Interviewer: A proline sits in the first strand of our target, the ferredoxin subunit of a non-heme iron oxygenase from Alicyclobacillaceae, and a nanobody is modelled against that surface.

The target sequence is: MTWIPIGKETEVPLAEMKRFTVEDTDIAVYHLNKGWYASIDLCTHQDCSLVEGEIENEEIVCPCHGGAFNIVTGKATRMPCVAPVETFPIRVVNGLIEVDFT

The starting nanobody is: DVQLVESGGGLVQPGGSLRLSCAYSGSTSIIFAIDWYRQAPGKERELVAGIRILINADADSTNYADSVKGRFTISRDSAKNTVYLQMNSLKPEDTAVYYCNANTLRRRQTSEYWGQGTQVTVSS

The two are predicted to dock like this:
């Protein structure tokens, strides 16, 4: 497991989310009450950015067609989304957001 | 892919100072960590100091082994593609070959690269 620093903790306040780009891949980072979570930012139904949608409890609602995914698991929870989004291990150490992107 | 060239080693008296340089070049991969290790004769290679480089920001995070805290300082000059290890208050037990190490990310795979090493000898 290789931890890759992608941003500062202060860039994502509690209850917020932010897109980070690693090489050619956009990653959505979510700061929830239960902890930090990360997924692919690109919705599996359409080419829409998840961070431009809405957090509803532990779900992220895609802005394009109202599908949703569980932020913790990446599982699709609301049609038209069916295929899950990839999730990544994430941690905050010494004020840095780190992901295992491999 | 990534090339690392260490320099700045040499012979110094106890209490003296040296500055090591690690010039890095030649990669399309993202360098996200640069570390200094050292290896004394008959001992295993040990981490001395490291820098973590934020992919999307111009900020670094540093860490040190307990044995060098307060004496060694790691820093980076991004304009020169160089990481430095300032070594002050040197002791005979700091005698070792010092190696620069880089970790890179490309296409969701990480790779590790080592320099050839530079000898530091602390002796009367």
């Amino acid at each position: 497991m290789t931890w890759i620093p992608i941003g500062k903790e202060t860039e994502v306040p509690l209850a917020e989310m932010k897109r980070f780009t690693v090489e050619d891949t956009d990653i959505a980072v979510y700061h929830l009450n239960k902890g930090w979570y990360a997924s692919i930012d690109l919705c599996t139904h359409q080419d829409c950015s998840l961070v431009e949608g809405e957090i509803e409890n532990e779900e992220i609602v895609c802005p394009c067609h109202g599908g949703a995914f569980n932020i913790v698991t990446g599982k699709a929870t609301r049609m038209p989304c069916v295929a899950p989004v990839e999730t990544f291990p994430i941690r905050v150490v010494n004020g840095l957001i780190e992901v295992d992107f491999t | 892919d990534v090339q690392l060239v260490e320099s700045g080693g040499g012979l110094v008296q106890p209490g003296g100072s040296l500055r090591l340089s690690c010039a890095y070049s030649g990669s399309t991969s993202i360098i996200f960590a640069i570390d200094w290790y050292r290896q004394a004769p008959g001992k295993e290679r040990e981490l001395v100091a490291g820098i973590r480089i934020l992919i999307n920001a111009d900020a670094d995070s540093t860490n040190y082994a307990d044995s060098v805290k307060g004496r060694f300082t790691i820093s980076r000059d991004s304009a020169k593609n160089t990481v430095y290890l300032q070594m002050n208050s040197l002791k005979p037990e700091d005698t070792a070959v010092y190696y620069c190490n880089a970790n890179t990310l490309r296409r969701r795979q990480t790779s590790e690269y080592w320099g050839q090493g530079t000898q530091v000898t602390v002796s009367s």

Numbering runs sequentially along each chain, with no antibody scheme. What kind of evidence do we have?

Designer: Every structure and binding effect here is computed, and none is measured.

Interviewer: The binder's Ile55, in CDR2, rests on target Val22, while its Arg106, in CDR3, grazes target Glu23. Could I55R with R106Q boost predicted binding?

Designer: No, predicted binding stays about level. Arg55 only brushes target Thr21 and Glu23, and Gln106 still grazes Glu23. Binder Leu54 gains target Ile6, while binder Ile30 and Phe32 lose Glu23 and Thr2, respectively. Gains and losses may cancel, and the starting nanobody remains the best design so far.

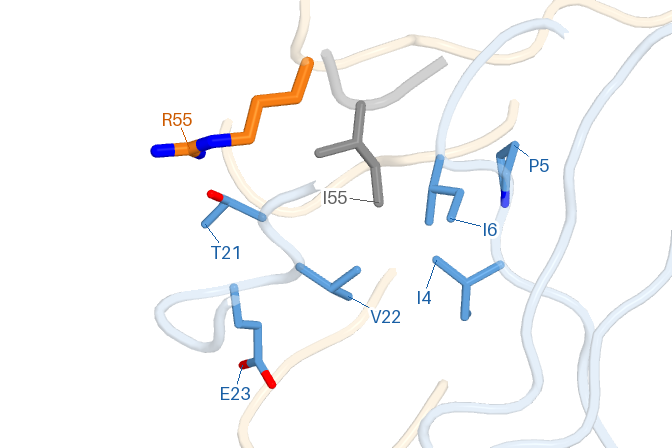
I55R near target Thr21, Val22 and Glu23, with the old side chain gray, the new one orange and target residues blue. Throughout, dashed lines are the polar contacts of just the one model drawn; the text follows the consensus of the predictions, so the two can differ.

Interviewer: Binder Phe32, in CDR1, lies against target Thr2, Ile4 and Pro5, and Gln109, in CDR3, skims target Thr102. Estimate the effect of F32L with Q109Y.

Designer: The pair is predicted to impair binding severely. No reliable bound arrangement emerges. Leucine may cover that patch less well than a flat ring, but the two substitutions cannot be separated.

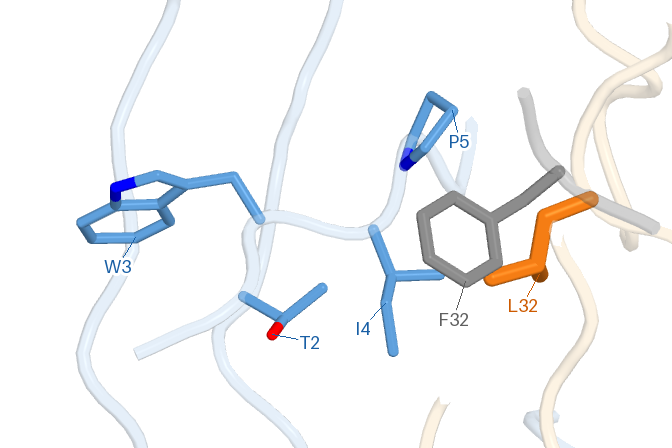
F32L beside target Thr2, Trp3, Ile4 and Pro5.

Interviewer: Suppose we introduce F32V and R106Y, replacing that same ring and the arginine that grazes target Glu23. What happens?

Designer: Predicted binding decreases. Val32 keeps target Ile4 but reaches neither Thr2 nor Pro5, and Tyr106 still hardly meets Glu23. The smaller hydrophobic footprint is a plausible cause, though the tyrosine could contribute.

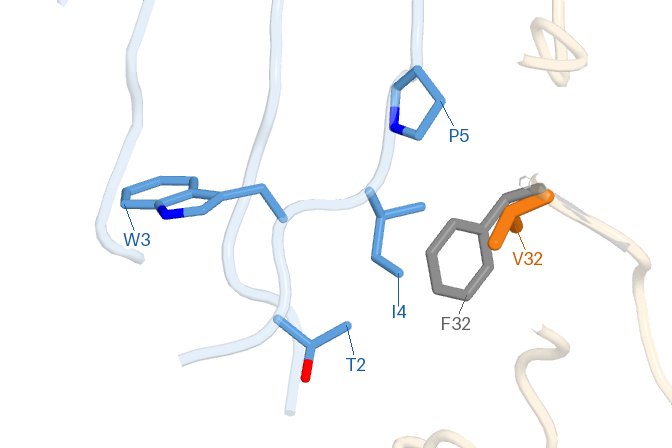
F32V beside target Thr2, Trp3, Ile4 and Pro5.

Interviewer: Binder Arg108, in CDR3, forms a salt bridge with target Glu86, lies against Phe101 and hydrogen-bonds to its backbone. Which way does R108F, together with F32V, shift computed affinity?

Designer: Downward; computed affinity drops steeply, and the complex can no longer be modelled with confidence. Phenylalanine offers neither arginine's charge nor its side-chain hydrogen bonds. Since the previous Val32 variant still docks, losing Arg108 probably adds to the damage.

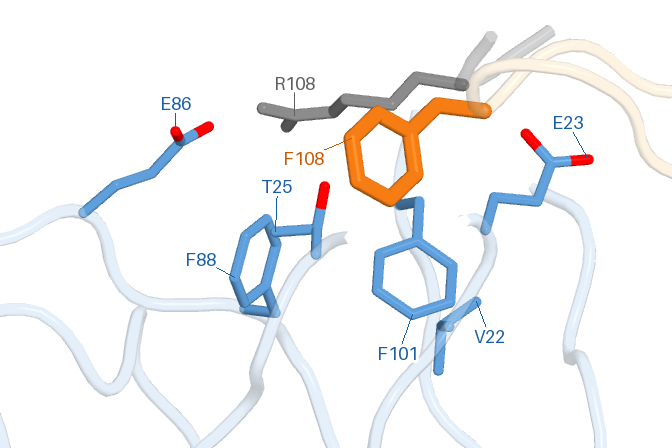
R108F with target Glu23, Glu86, Phe88 and Phe101.

Interviewer: Could F32R alone, replacing the ring on target Thr2, Ile4 and Pro5, strengthen modelled binding?

Designer: No, it is predicted to weaken binding greatly, leaving no trustworthy docking. This time a single substitution is responsible. A flexible, charged side chain presumably suits that largely nonpolar patch poorly.

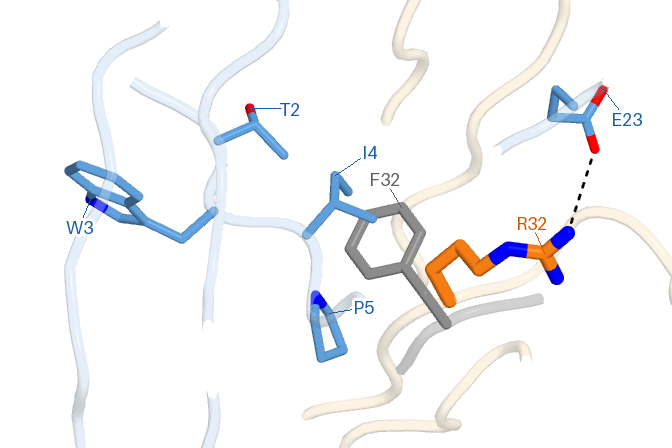
F32R near target Thr2, Ile4, Pro5 and Glu23.

Interviewer: Binder Arg52, in CDR2, has only glancing contact with target Pro5 and Leu96. Is R52N expected to improve, impair or maintain binding?

Designer: It is expected to impair it. Asn52 settles against Pro5, but elsewhere binder Ile30 loses target Glu23, Phe32 loses Thr2, and Leu54 loses Lys8. The long arginine may help position the surrounding loops despite making little direct contact.

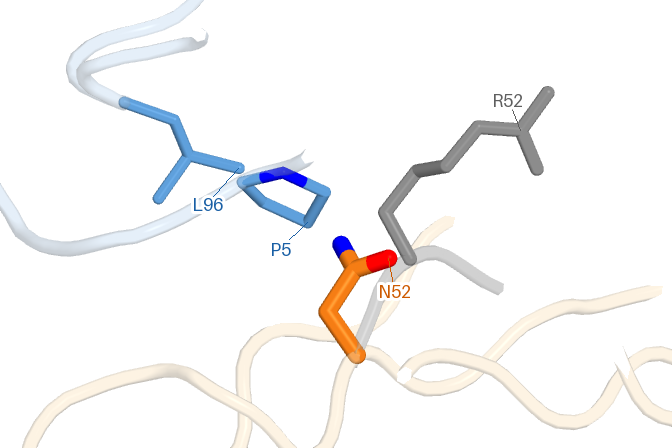
R52N beside target Pro5 and Leu96.

Interviewer: What happens if we introduce F32M, putting methionine where the ring meets target Thr2, Ile4 and Pro5?

Designer: Predicted binding falls sharply, with no dependable placement on the target. Methionine is hydrophobic and fairly large, so greasiness alone seems insufficient. The ring's rigid, flat shape probably matters.

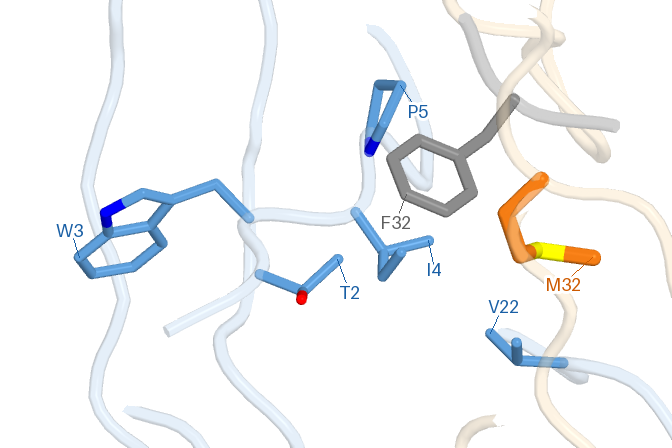
F32M beside target Thr2, Trp3, Ile4 and Pro5.

Interviewer: Binder Leu105, in CDR3, nestles against target Ile4, Glu23 and Phe101. Predict the direction for L105S combined with F32R, which replaces the ring that shares Ile4.

Designer: Downward; expected affinity drops a long way, and no convincing complex forms. Serine would give up hydrophobic coverage, but F32R does comparable harm alone, so this says little about position 105.

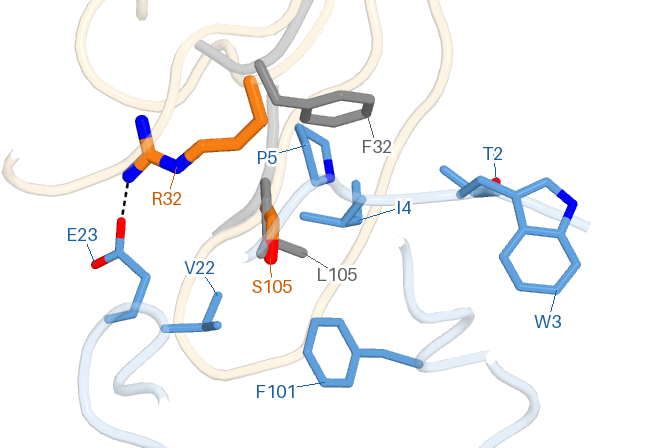
F32R and L105S with target Ile4, Pro5, Glu23 and Phe101.

Interviewer: Could F32L with R108Q boost predicted binding? They replace the ring over target Ile4 and Pro5 and the arginine on Glu86 and Phe101.

Designer: No, modelled binding is much weaker, and the nanobody's position becomes uncertain. Glutamine can hydrogen-bond but cannot form a salt bridge. Still, the other Leu32 variant fares as badly with Arg108 intact, so glutamine's share is unknown.

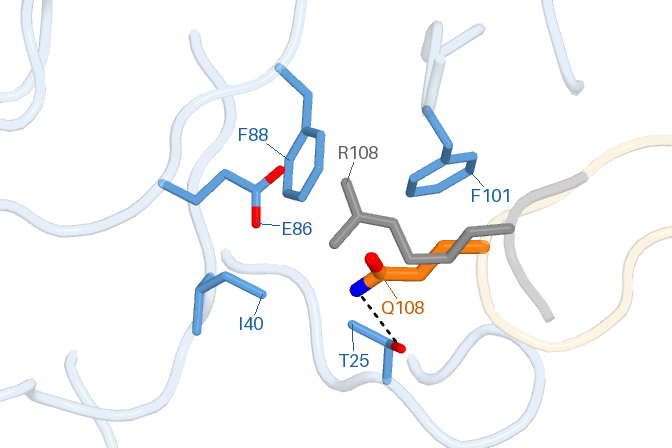
R108Q near target Glu86, Phe88 and Phe101.

Interviewer: Estimate the effect of R106S alone, where the binder's arginine just skims target Glu23.

Designer: It is predicted to maintain binding. Ser106 makes the same marginal contact. Apparently this arginine contributes little, even with an acidic residue nearby.

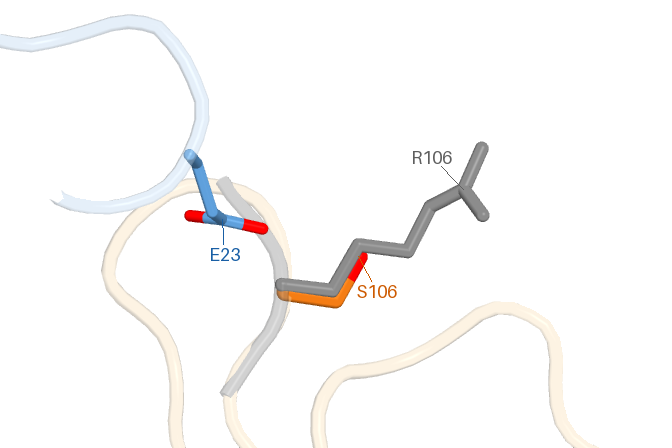
R106S beside target Glu23.

Interviewer: Suppose we introduce F32Y and R108M, at the positions contacting target Thr2, Ile4 and Pro5, and Glu86 and Phe101, respectively. What happens?

Designer: Predicted binding decreases drastically, without a credible bound structure. Tyrosine keeps the ring but adds a hydroxyl, while methionine keeps a long chain but loses the charge. Either could be responsible, so tyrosine's suitability stays open.

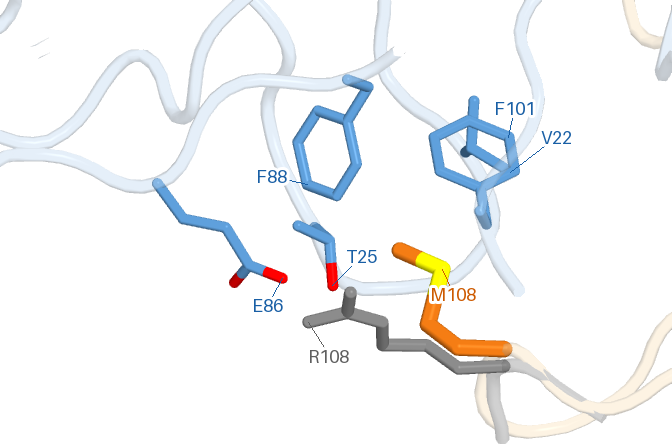
R108M near target Glu86, Phe88 and Phe101.

Interviewer: Binder Ala57, in CDR2, has no lasting target contact, and Arg107, in CDR3, makes a backbone hydrogen bond to target Glu23. Which way do A57S and R107N move computed affinity?

Designer: Upward; computed affinity rises. Ser57 still makes no steady contact, and Asn107 keeps the bond to Glu23, which needs no arginine side chain. Binder Ile55 gains a backbone-to-backbone hydrogen bond with target Pro5, suggesting that CDR2 sits better against the strand. Neither substitution can take sole credit. Both carry forward in what is now the best design so far.

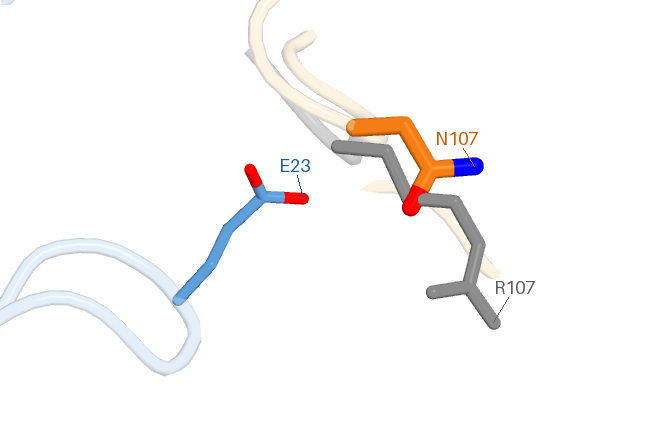
R107N beside target Glu23.

Interviewer: In that design, binder Leu54 in CDR2 touches target Pro5, Gly7, Lys8 and Leu96. Could L54F boost predicted binding?

Designer: No, it is predicted to reduce binding. Phe54 keeps Pro5, Gly7 and Leu96 and trades Lys8 for Ile6, but the backbone bond between binder Ile55 and target Pro5 disappears. The bulkier ring may push the loop out of alignment.

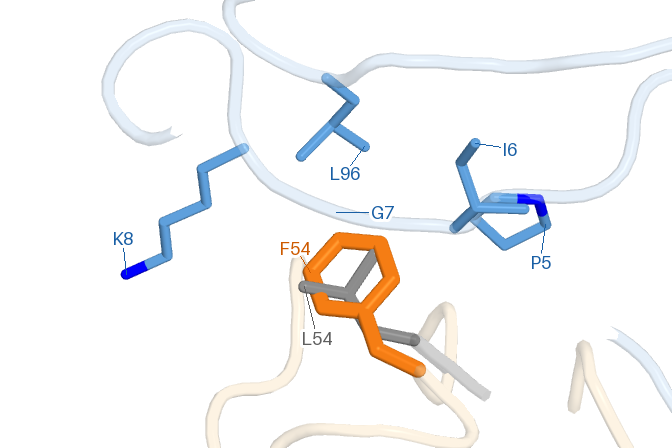
L54F against target Pro5, Ile6, Gly7, Lys8 and Leu96.

Interviewer: Estimate the effect of L54P, replacing the same leucine on target Pro5, Gly7, Lys8 and Leu96.

Designer: It is expected to improve binding. Pro54 retains Pro5, Gly7 and Leu96, while binder Ala59 takes up contact with target Lys8. Proline is compact and restricts the backbone, so it may hold CDR2 in a shape that fits the strand. L54P joins A57S and R107N in the best design so far.

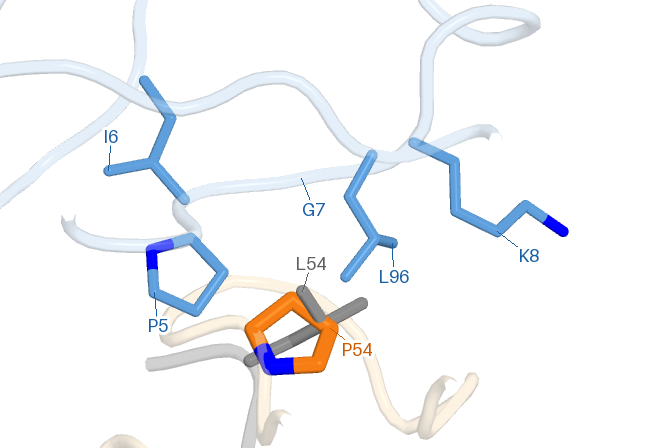
L54P against target Pro5, Ile6, Gly7, Lys8 and Leu96.

Interviewer: Binder Thr28, in CDR1, makes no consistent target contact, and Gln109 skims target Thr102. What happens with T28S and Q109R?

Designer: Predicted binding stays about where it is. Ser28 remains disengaged, and Arg109 only brushes Thr102. Both probably lie too far toward the periphery to matter much, and neither is kept.

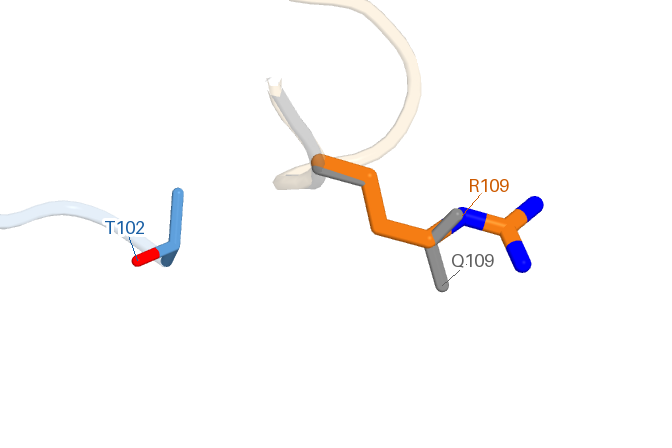
Q109R beside target Thr102.

Interviewer: Predict the direction for Q109R with S111N. The binder's glutamine grazes target Thr102, and Ser111, also in CDR3, has no stable contact.

Designer: Neither direction; modelled affinity is about unchanged. Arg109 again hardly reaches Thr102, and Asn111 finds no steady partner. The new polar groups seem to have nothing to engage, so these are not carried forward either.

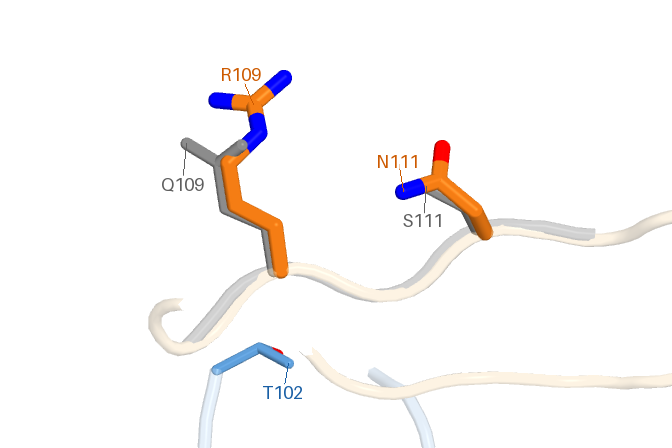
Q109R and S111N, with target Thr102.

Interviewer: Which design comes out best overall?

Designer: The one carrying L54P, A57S and R107N. Its predicted binding is far better than the starting nanobody's, though the modelled interface is only moderately confident.

Its sequence is: DVQLVESGGGLVQPGGSLRLSCAYSGSTSIIFAIDWYRQAPGKERELVAGIRIPINSDADSTNYADSVKGRFTISRDSAKNTVYLQMNSLKPEDTAVYYCNANTLRNRQTSEYWGQGTQVTVSS

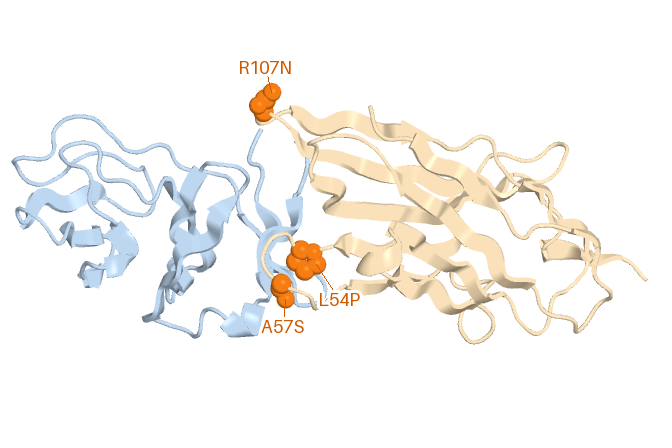
The whole final complex, with the target pale blue, the binder pale orange and side chains that differ from the start as orange spheres.

Interviewer: So what does this target want from a binder?

Designer: The predictions favor a close fit along the target's first strand. That means phenylalanine at binder position 32, covering target Thr2, Ile4 and Pro5, and a compact proline at 54, against Pro5, Gly7 and Leu96. Binder Ile55 and Asn56 add backbone hydrogen bonds to target Pro5 and Ile6. The predictions also favor arginine at 52, which in the final model forms a salt bridge with target Glu98 and hydrogen-bonds to the Trp3 backbone.

In CDR3, the modelled interface uses hydrophobic Leu105 against target Ile4 and Phe101, and positively charged Arg108 on Glu86 and Phe101, although neither is tested alone. Ser57 and Asn107 are favored as a pair, while binder positions 28, 106, 109 and 111 appear tolerant. The predictions argue against nonaromatic side chains at 32, a bulky ring at 54, and shortening Arg52 to asparagine.